# A nanobody against a *Pseudomonas* ABM domain: changes at the interface

## The target and its site

The target is an ABM domain-containing protein from *Pseudomonas*; the chain used here may be one domain of it. ABM domains are named after the antibiotic biosynthesis monooxygenases.

Target sequence: MKTGAVNVIEVLAVSGQSQDLRAPIDRLLQTLGEVPGCLSYQAVRSLADADLWIITGYWESTAAMRAHFAHPALNDLERLLDCRAVKRVAASSFTASQV

The site combines helix and strand. The helices supply nonpolar Phe69, Leu74, Leu77 and Leu81, acidic Glu78 and Asp82, and basic Arg66. The strands supply Ile9 and the run from Val89 to Ser93. A binder therefore meets a greasy surface with charge at its margins.

The binder is a nanobody, numbered sequentially along its chain rather than by an antibody scheme. CDR1 and CDR2 provide most of its contacts, and CDR3 adds Tyr102.

Starting binder sequence: QVQLVESGGGLVQAGGSLRLSCAASGRIPINYQIGWFRQAPGKEREIVGAIFILYNEPYYADSVRGRVTISRDYAQNTVYLQMNSLKPEDTAVYYCAAAPKYTDDLEEFRRNVEYWGQGTQVTVSS

Backbone model:
Amino acid sequence: MKTGAVNVIEVLAVSGQSQDLRAPIDRLLQTLGEVPGCLSYQAVRSLADADLWIITGYWESTAAMRAHFAHPALNDLERLLDCRAVKRVAASSFTASQV
Amino acid sequence: QVQLVESGGGLVQAGGSLRLSCAASGRIPINYQIGWFRQAPGKEREIVGAIFILYNEPYYADSVRGRVTISRDYAQNTVYLQMNSLKPEDTAVYYCAAAPKYTDDLEEFRRNVEYWGQGTQVTVSS
């Protein structure tokens, strides 16, 4: 089985607050990991920058990935920006080059 | 609640360029789309293009493809419409609009618009 699409969310924590992001990120993964077409949703921290979290969704198809962009759980990223635990959120999406 | 205010309109000669701004009253939520519409006198309001804030991915109506660029400045809470090679046919009131739901279908985006700006006039002279 091949991954059809990938989305990557970069979350840069306010200095000294990276560990505090674990619980809200874990809640996001739990909710989004159950979305139809999601193969996996994972988060890791950068080895080079302890304040940087990389959150990655793996999807059966581009259509499934794009459908989840409307999911209300993504509002949780909004709350992290609002509470000033996060300096920056950036996202990218990718599709498989072959079937 | 988000309030949208357009600026940067004015009079410009054909072939010229103009950059419109859409400033939001608070931070634009990352799950929102912001779009630009225009309405010439006696015509229906038409879409120019939109941008999905989180992924910073713009898309455009065919009528303006290649001549406009939509971009965002997240720190300034602002979305821009850069228009180049302007023609008299581009004369219109330009509105920005915000919708809380992602879609890549411009008709669905129009139906989902939650907030409209007041509009800014662009006049392109021959």
């Amino acid at each position: 089985m091949k991954t059809g699409a990938v989305n990557v969310i970069e979350v840069l924590a306010v200095s000294g607050q990276s560990q505090d992001l674990r619980a809200p990120i874990d809640r996001l993964l739990q909710t989004l990991g159950e979305v139809p077409g999601c193969l996996s949703y994972q988060a890791v921290r950068s080895l080079a920058d302890a304040d940087l979290w990389i959150i990655t969704g793996y999807w059966e198809s581009t259509a499934a990935m794009r459908a989840h962009f409307a999911h209300p759980a993504l509002n949780d990223l909004e709350r992290l920006l609002d509470c000033r635990a996060v300096k920056r959120v950036a996202a990218s999406s990718f599709t498989a080059s072959q079937v | 609640q988000v309030q949208l205010v357009e600026s940067g309109g004015g009079l410009v000669q054909a072939g010229g360029s103009l950059r419109l701004s859409c400033a939001a009253s608070g931070r634009i939520p990352i799950n929102y789309q912001i779009g630009w519409f225009r309405q010439a006198p006696g015509k229906e309001r038409e879409i120019v293009g939109a941008i999905f804030i989180l992924y910073n991915e713009p898309y455009y109506a065919d009528s303006v493809r290649g001549r406009v660029t939509i971009s965002r400045d997240y720190a300034q809470n602002t979305v821009y419409l850069q228009m180049n090679s302007l023609k008299p046919e581009d004369t219109a009131v330009y509105y920005c609009a915000a919708a809380p739901k992602y879609t890549d279908d411009l008709e669905e985006f129009r139906r989902n618009v939650e907030y409209w700006g007041q509009g800014t006039q662009v006049t392109v002279s021959s």

Structures and binding effects alike are computed, read from how a structure prediction model scores each interface, and none is measured. Whether any of these designs binds in reality is unknown. Each mutant below is compared with the reference, the best design so far.

## Asn31→Leu + Tyr55→Ser

In the starting design, Asn31 in CDR1 hydrogen-bonds to target Asn75. Tyr55 in CDR2 hydrogen-bonds to Asn7 and lies against Asn7, Phe69, Ala91, Ser92 and Ser93. The mutant replaces one polar side chain with a nonpolar one and a large ring with a very small group.

The mutant ranks higher and becomes the reference. The pose shifts: Leu31 now packs against Leu74 and Glu78, while Ser55 keeps Phe69 and gains a backbone hydrogen bond to Ser93. Leu31 probably suits its nonpolar neighbor Leu74, but the two changes cannot be separated here.

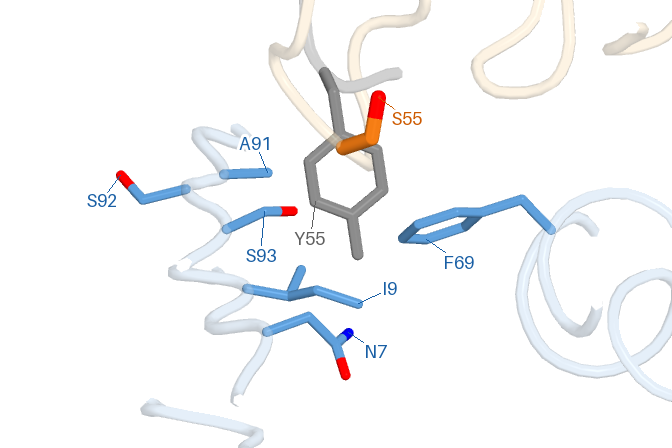
Close-up of Tyr55→Ser near target Asn7, Ile9, Phe69, Ala91, Ser92 and Ser93, with the old side chain in gray, the new one in orange and the target residues in blue. Throughout, dashed lines are the polar contacts of just the one model drawn; the discussion ignores those that don't recur across predictions.

## Ile30→Leu + Ser55→Phe

Ile30, in CDR1, packs against Glu78, Leu81, Asp82 and Val89. This mutant changes its shape and also places a large aromatic ring at position 55, where Ser55 touches Phe69 and bonds to Ser93.

The calculation strongly disfavors the pair, and the reference stands. Leu30 keeps only Leu81. Phe55 reaches Asn7, Ile9, His68 and Phe69, but the backbone bond to Ser93 is gone and the pose shifts. The ring may be too bulky for this spot, though the mutant does not show which change does the harm.

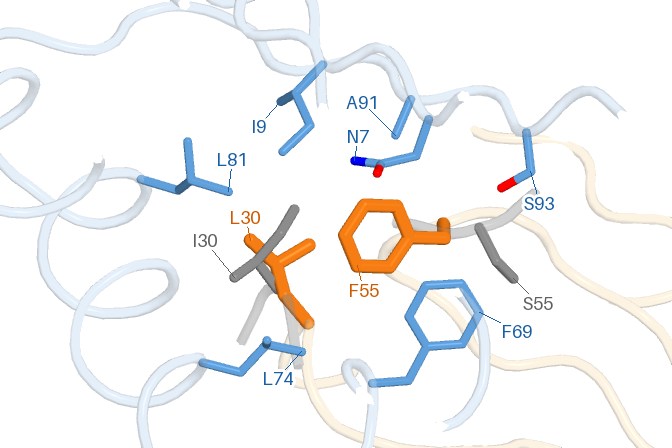
Close-up of Ser55→Phe and Ile30→Leu with target Asn7, Ile9, Phe69, Leu74, Leu81, Ala91 and Ser93.

## Ser55→Phe + Glu57→Asp

The same ring at position 55 is now paired with a shorter acid at position 57, also in CDR2. In the reference, Glu57 forms a salt bridge with target Arg66.

This mutant ranks lower, so the reference is retained. Asp57 keeps the salt bridge and also packs against Arg66 and Phe69. Phe55 gains Asn7, Ile9 and Ala91 but again loses the bond to Ser93. In the shifted pose, Ile30 no longer touches Asp82 or Val89. Since the charge pair survives, the added bulk at 55 is the likelier problem.

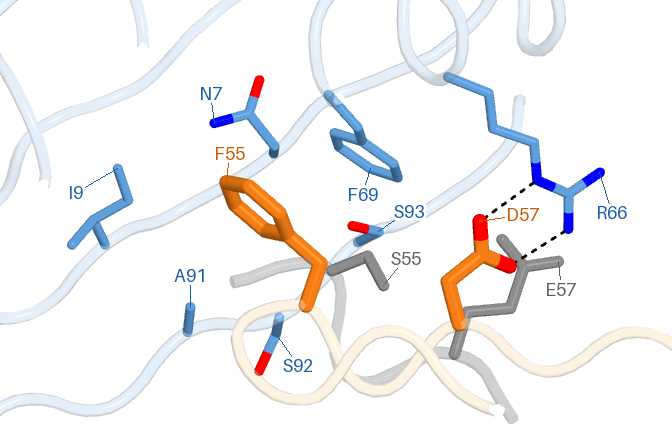
Close-up of Ser55→Phe and Glu57→Asp with target Asn7, Ile9, Arg66, Phe69, Ala91, Ser92 and Ser93.

## Ile30→Leu + Glu57→Asp

Here the two milder changes are combined: Ile30, set among Glu78, Leu81, Asp82 and Val89, becomes its isomer, and Glu57, paired with Arg66, becomes the shorter acid.

Predicted binding is essentially unchanged, and the reference is not replaced. Leu30 holds Glu78 and Leu81 and adds a backbone hydrogen bond to Glu78, but it lets go of Asp82 and Val89. Asp57 keeps its salt bridge. Both changes preserve the character of the side chain, nonpolar in one case and acidic in the other, which may be why the pair is tolerated.

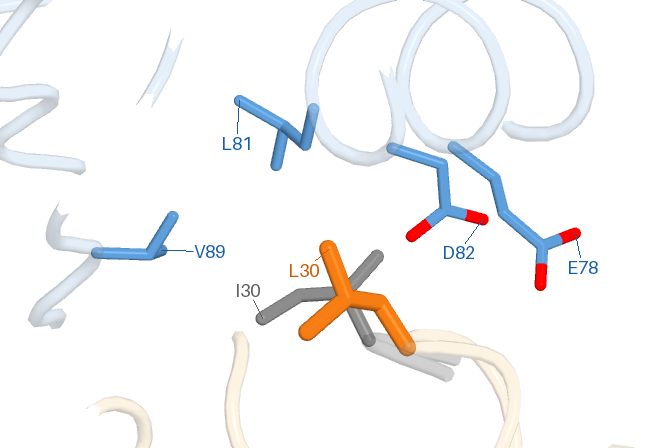
Close-up of Ile30→Leu with target Glu78, Leu81, Asp82 and Val89.

## Arg27→Leu + Ile53→Leu

Arg27 in CDR1 forms a salt bridge with Asp82, and its side chain hydrogen-bonds to the backbone of Leu81. Ile53 in CDR2 makes only slight contact with Val89 and Ala91. Both become leucine.

The mutant is expected to reduce affinity, and the reference stays in place. Leu27 has no steady contact with the target, and Leu53 grazes Ala91 alone. The pose shifts, and Ile30 withdraws from Glu78 and Asp82. An uncharged side chain cannot replace arginine's pairing with an acid, a likely cost, although position 53 changed too.

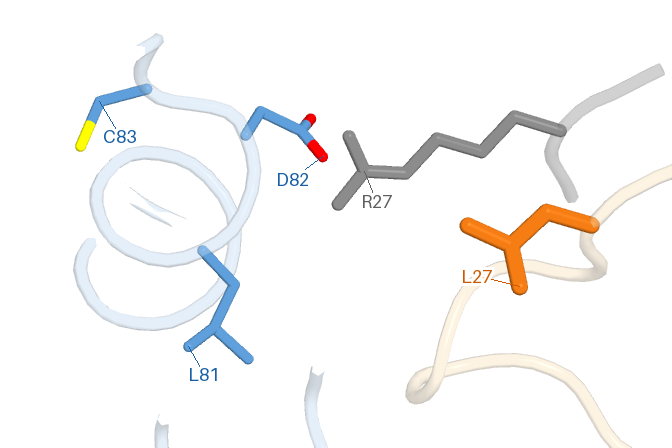
Close-up of Arg27→Leu with target Leu81, Asp82 and Cys83.

## Ile30→Ser + Asn56→Gly

This mutant puts a small polar residue at position 30, in place of an isoleucine that packs against Glu78, Leu81, Asp82 and Val89. It also removes the side chain of Asn56 in CDR2, which hydrogen-bonds to the backbone of Ala91.

It ranks lower than the reference, which is kept. Ser30 hydrogen-bonds to Asp82 but packs only on Leu81, and Gly56 merely brushes Ala91. The new polar contacts probably do not repay the lost nonpolar surface and the lost Asn56 bond, whose shares remain unknown.

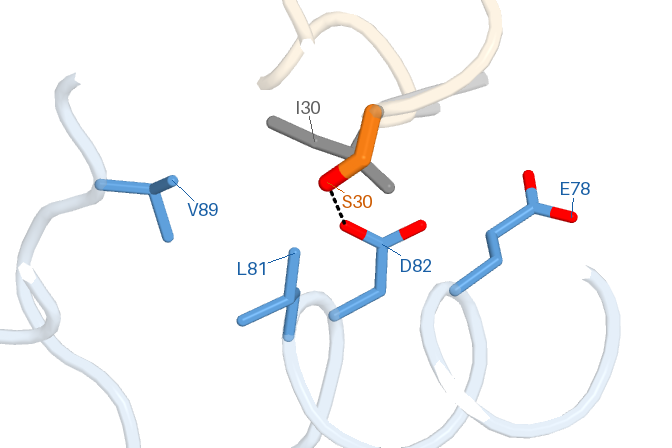
Close-up of Ile30→Ser with target Glu78, Leu81, Asp82 and Val89.

## Phe52→Asp + Ser55→Asn

Phe52 in CDR2 packs against target Phe69, as does its neighbor Ser55, which also bonds to Ser93 through its backbone. The mutant introduces an acid at 52 and a larger polar residue at 55.

It ranks far lower, and the reference carries on. Asp52 finds no steady partner. Asn55 still touches Phe69 but loses the Ser93 bond, and Asn56 loses its bond to Ala91. A charged group is a poor substitute for an aromatic ring beside Phe69, which plausibly accounts for part of the loss.

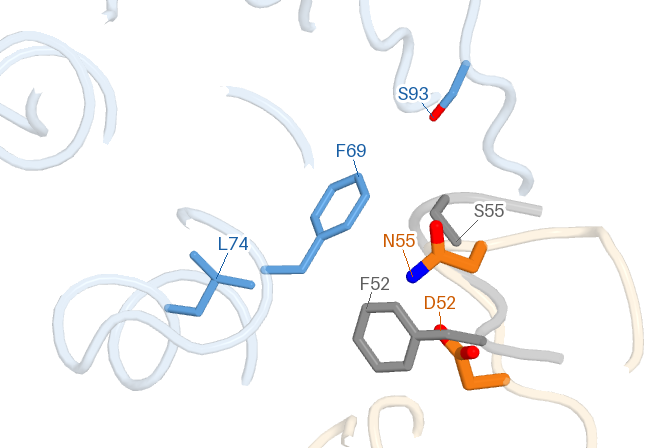
Close-up of Ser55→Asn and Phe52→Asp with target Phe69, Leu74 and Ser93.

## Ser55→Phe

This mutant tests the large ring at position 55 alone, replacing the serine that touches Phe69 and bonds to Ser93.

The calculation strongly disfavors it, and the reference is unchanged. Phe55 packs against Asn7, Ile9, Phe69 and Ala91, more residues than serine reaches. Yet the backbone bond to Ser93 disappears, Arg27 loses its bond to the Leu81 backbone, and Leu54 leaves Ile9. The result belongs to this one change: extra contact at 55 does not help, probably because the ring's size disturbs its surroundings.

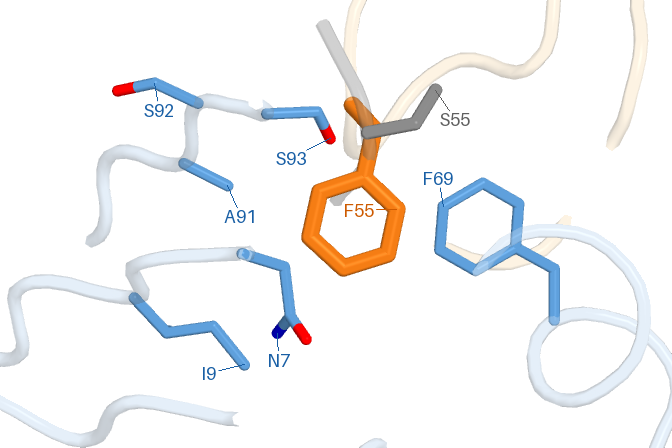
Close-up of Ser55→Phe with target Asn7, Ile9, Phe69, Ala91, Ser92 and Ser93.

## Phe52→Tyr + Tyr102→Met

Phe52 and, from CDR3, Tyr102 both pack against target Phe69. The mutant adds a hydroxyl at 52 and exchanges the ring at 102 for a flexible, nonaromatic chain.

A large drop in predicted affinity follows, and the reference remains. Tyr52 has no steady contact, whereas Met102 still packs against Phe69. The added polar group may sit badly in nonpolar surroundings, but the loss cannot be divided between the two positions.

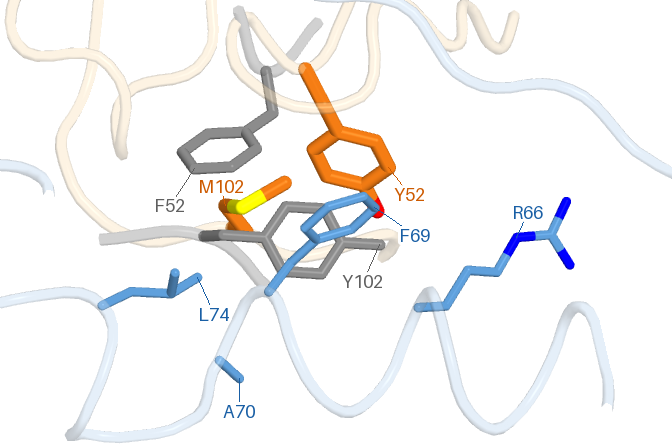
Close-up of Tyr102→Met and Phe52→Tyr with target Arg66, Phe69, Ala70 and Leu74.

## Leu31→His

Leu31 packs against Leu74 and Glu78. Histidine, the only change here, offers a polar ring next to that acid.

The mutant ranks lower, leaving the reference as it was. His31 hydrogen-bonds to Glu78 through both backbone and side chain, and packs against it, but contact with Leu74 is lost. So are Arg27's bond to the Leu81 backbone and Ile30's packing on Glu78 and Asp82. Nonpolar contact with Leu74 seems to be worth more than the added polar bonds.

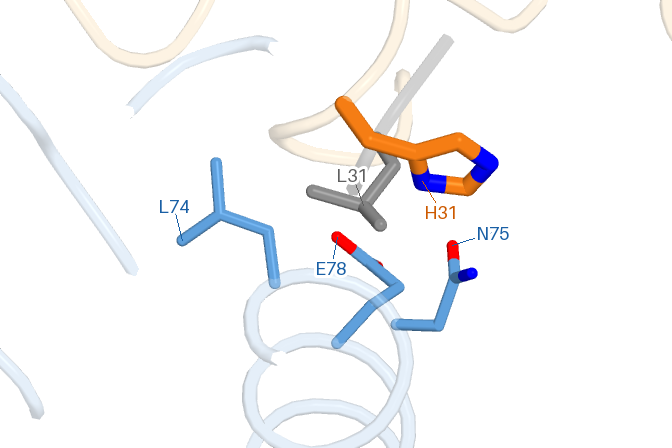
Close-up of Leu31→His with target Leu74, Asn75 and Glu78.

## Pro29→Arg + Ile53→Gly

Pro29 in CDR1 lies close to Glu78 and Asp82 with little real contact, and Ile53 touches Val89 and Ala91 just as lightly. The mutant adds a long basic side chain at one position and strips the other bare.

The calculation favors this mutant, which becomes the reference. Arg29 forms a salt bridge with Asp82, packs against Leu81 and bonds to its backbone, while Arg27 gives up its own bond there. Gly53 still grazes Ala91, and framework Tyr74 now packs against Ala90 and Ala91. Arg29 makes the more visible contacts, but they do not prove which change brings the gain.

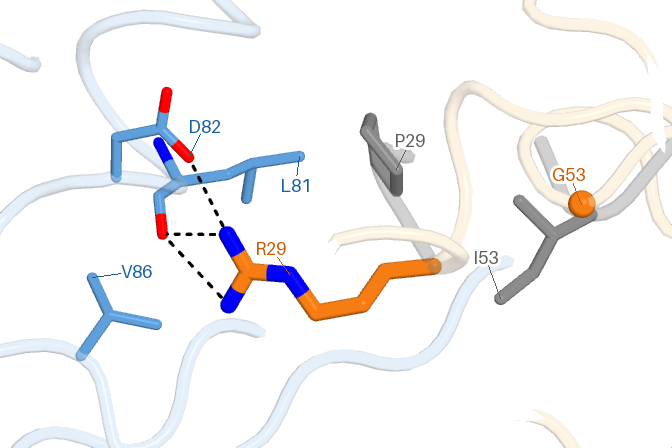
Close-up of Pro29→Arg and Ile53→Gly with target Leu81, Asp82 and Val86, the old binder laid onto the new pose.

## Ile30→Leu + Leu54→Gln

Leu54 in CDR2 is buried among Ile9, Phe69, Leu74 and Leu77. The mutant makes it polar and again turns Ile30, now packed on Leu81 and Val89, into leucine.

It ranks far lower, and the reference is kept. The model cannot place this mutant with confidence, so no new contacts can be read. A polar amide among four nonpolar residues is a likely cause, though Ile30→Leu may contribute.

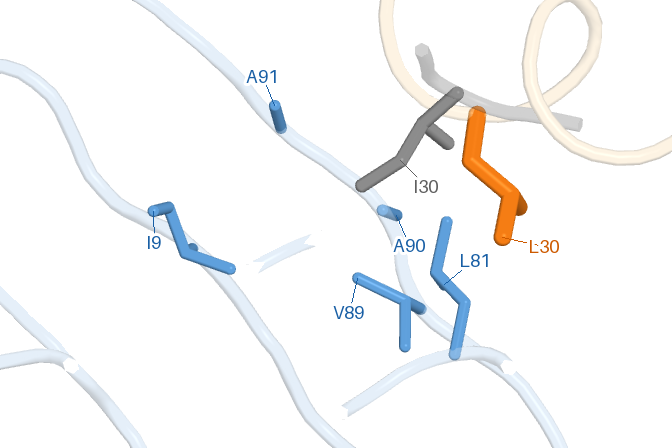
Close-up of Ile30→Leu with target Ile9, Leu81, Val89, Ala90 and Ala91.

## Arg29→Pro

This mutant restores proline at position 29, giving up the salt bridge to Asp82 and the contacts with Leu81, while Gly53 stays.

It ranks higher and becomes the reference. Pro29 barely meets Glu78, but Arg27 now forms a salt bridge with Glu78 as well as Asp82, and the backbones of Ile30 and Leu31 bond to Glu78. One arginine may serve these acids better than two crowded together. The reversal also isolates Ile53→Gly, now the only difference from the reference that preceded Arg29: the glycine is favored on its own.

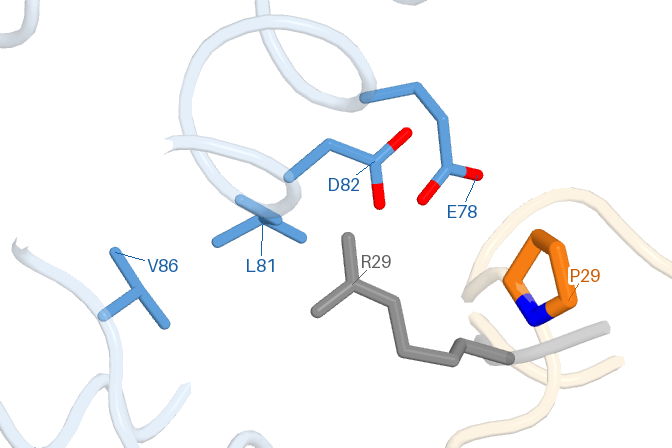
Close-up of Arg29→Pro with target Glu78, Leu81, Asp82 and Val86.

## Arg27→Tyr + Asn56→Leu

Arg27 now pairs with Glu78 and Asp82 and packs on Leu81. Asn56 has only light contact with Ala91 and Ser92. The mutant makes the first aromatic and the second nonpolar.

The predicted loss is large, and the reference holds. Tyr27 only skims Leu81 and Val89, and Leu56 does little at Ala91. The backbone bonds from Ile30 and Leu31 to Glu78 vanish too. Losing the positive charge opposite two acids is the plainest explanation, with Asn56→Leu a possible contributor.

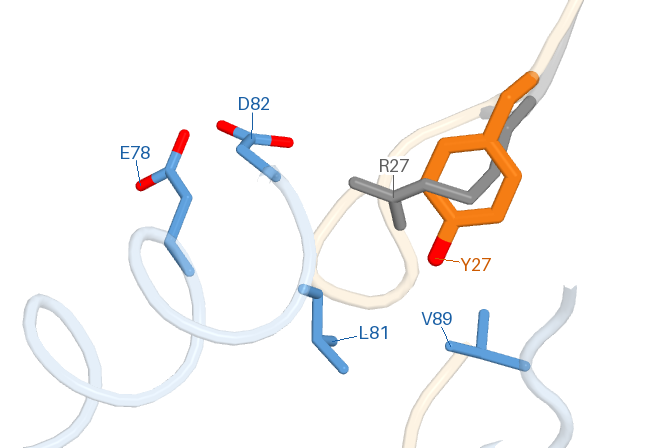
Close-up of Arg27→Tyr with target Glu78, Leu81, Asp82 and Val89.

## Tyr102→Gln

Tyr102 packs against Phe69. Here it alone changes, to a polar residue without a ring.

The mutant is expected to reduce affinity, so the reference stays. Gln102 hardly reaches Phe69, and Leu54 loses Ile9, Leu74 and Leu77. An aromatic residue appears better matched to Phe69 than an amide.

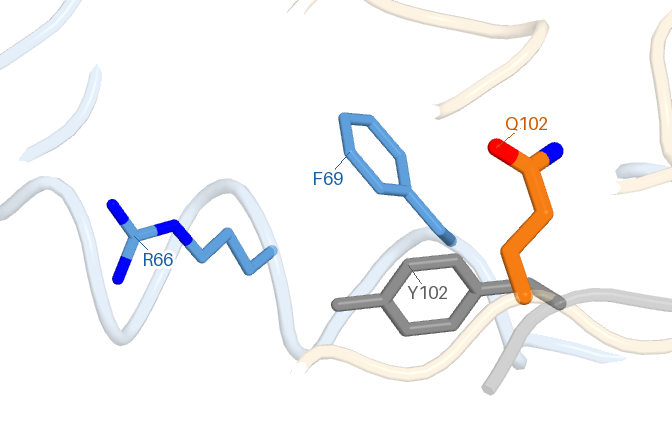
Close-up of Tyr102→Gln with target Arg66 and Phe69.

## Leu31→Asn + Phe52→Gly

This mutant returns asparagine to position 31, where leucine packs against Leu74 and Glu78, and deletes the ring of Phe52 that packs on Phe69.

It ranks lower, and the reference is not displaced. Asn31 keeps its backbone bond to Glu78 but no longer packs there or on Leu74, and Gly52 has no steady contact. Lost nonpolar surface at both positions probably explains the result, in unknown proportions.

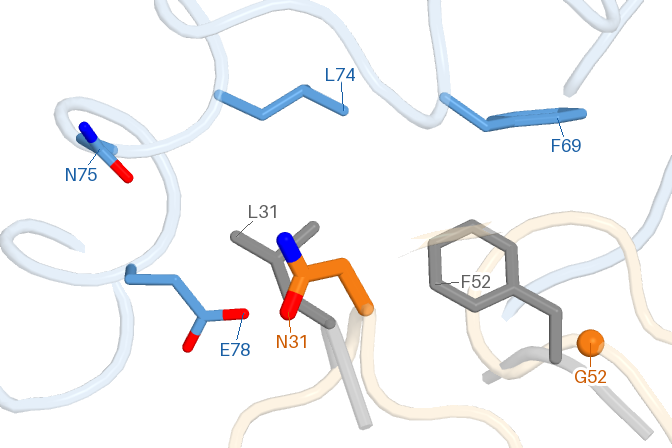
Close-up of Leu31→Asn and Phe52→Gly with target Phe69, Leu74, Asn75 and Glu78.

## Ile30→Phe

Ile30 packs against Leu81 and Val89, and its backbone bonds to Glu78. Phenylalanine, the sole change, is also nonpolar but larger.

The calculation strongly disfavors it, and the reference remains. Phe30 still packs on Leu81 and Val89 but loses the backbone bond to Glu78. The ring is probably too large to let the loop sit as before.

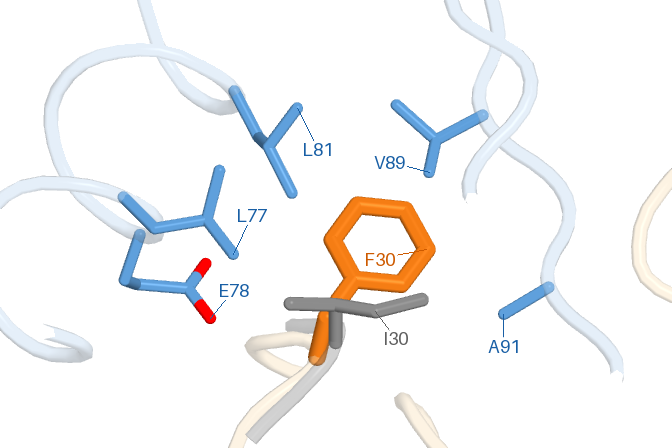
Close-up of Ile30→Phe with target Leu77, Glu78, Leu81, Val89 and Ala91.

## Phe52→Met + Gly53→Thr

The last mutant replaces the ring that packs on Phe69 with a flexible nonpolar chain, and gives a side chain to Gly53, which lies lightly by Ala91.

It ranks far lower, and the reference stands. Met52 still packs on Phe69 and Thr53 still grazes Ala91, so the direct contacts explain little. Farther away, Arg27 loses its salt bridge with Glu78, as Ile30 and Leu31 lose their backbone bonds to it. Added bulk at 53 may be partly responsible.

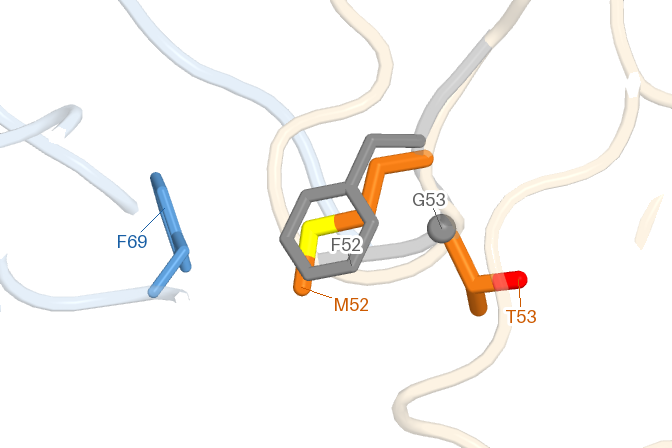
Close-up of Phe52→Met and Gly53→Thr with target Phe69.

## The final design

The best design is the reference set by Arg29→Pro. It differs from the start by Asn31→Leu, Ile53→Gly and Tyr55→Ser, and ranks far higher, with a confidently predicted interface.

Final binder sequence: QVQLVESGGGLVQAGGSLRLSCAASGRIPILYQIGWFRQAPGKEREIVGAIFGLSNEPYYADSVRGRVTISRDYAQNTVYLQMNSLKPEDTAVYYCAAAPKYTDDLEEFRRNVEYWGQGTQVTVSS

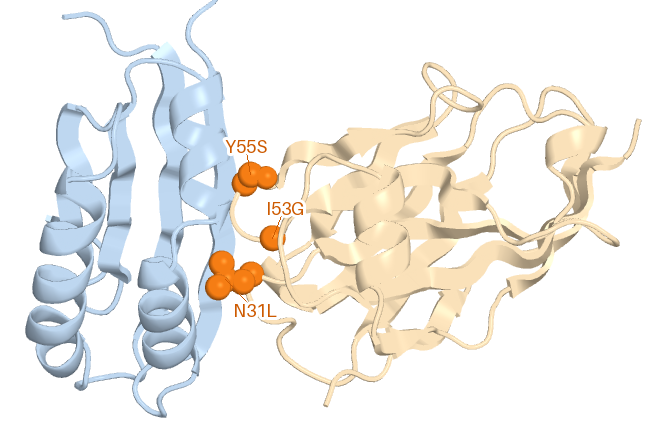
The whole final complex, with the target in pale blue, the binder in pale orange and the side chains that differ from the start as orange spheres.

## What this target wants from a binder

The predictions favor a nonpolar center. Leu54 fills the space among Ile9, Phe69, Leu74 and Leu77, and its one polar replacement, made alongside another change, fares badly. Phe52 and Tyr102 cover Phe69. Every substitute at 52 ranks lower, though always in company; at 102, glutamine alone is enough to lower the rank.

In CDR1, position 31 wants a nonpolar side chain against Leu74: histidine alone ranks lower despite new bonds to Glu78. Position 30 suits isoleucine. Phenylalanine alone is strongly disfavored, while leucine is tolerated in one pairing but not in two others.

Charge belongs at the margins. Arg27 faces Glu78 and Asp82, and both uncharged replacements rank lower, each with a second change. A second arginine at 29 is not needed. An acid at 57 answers Arg66, and aspartate keeps that salt bridge.

Small residues matter where the loop runs close to the strands. Glycine is favored at 53, and serine at 55 is far better than phenylalanine. Asn56 is best left alone, on less certain evidence, since both of its replacements came with other changes. What to avoid, then, is bulk at 30, 53 or 55, polar groups in the nonpolar center, and the assumption that more contacts mean stronger predicted binding.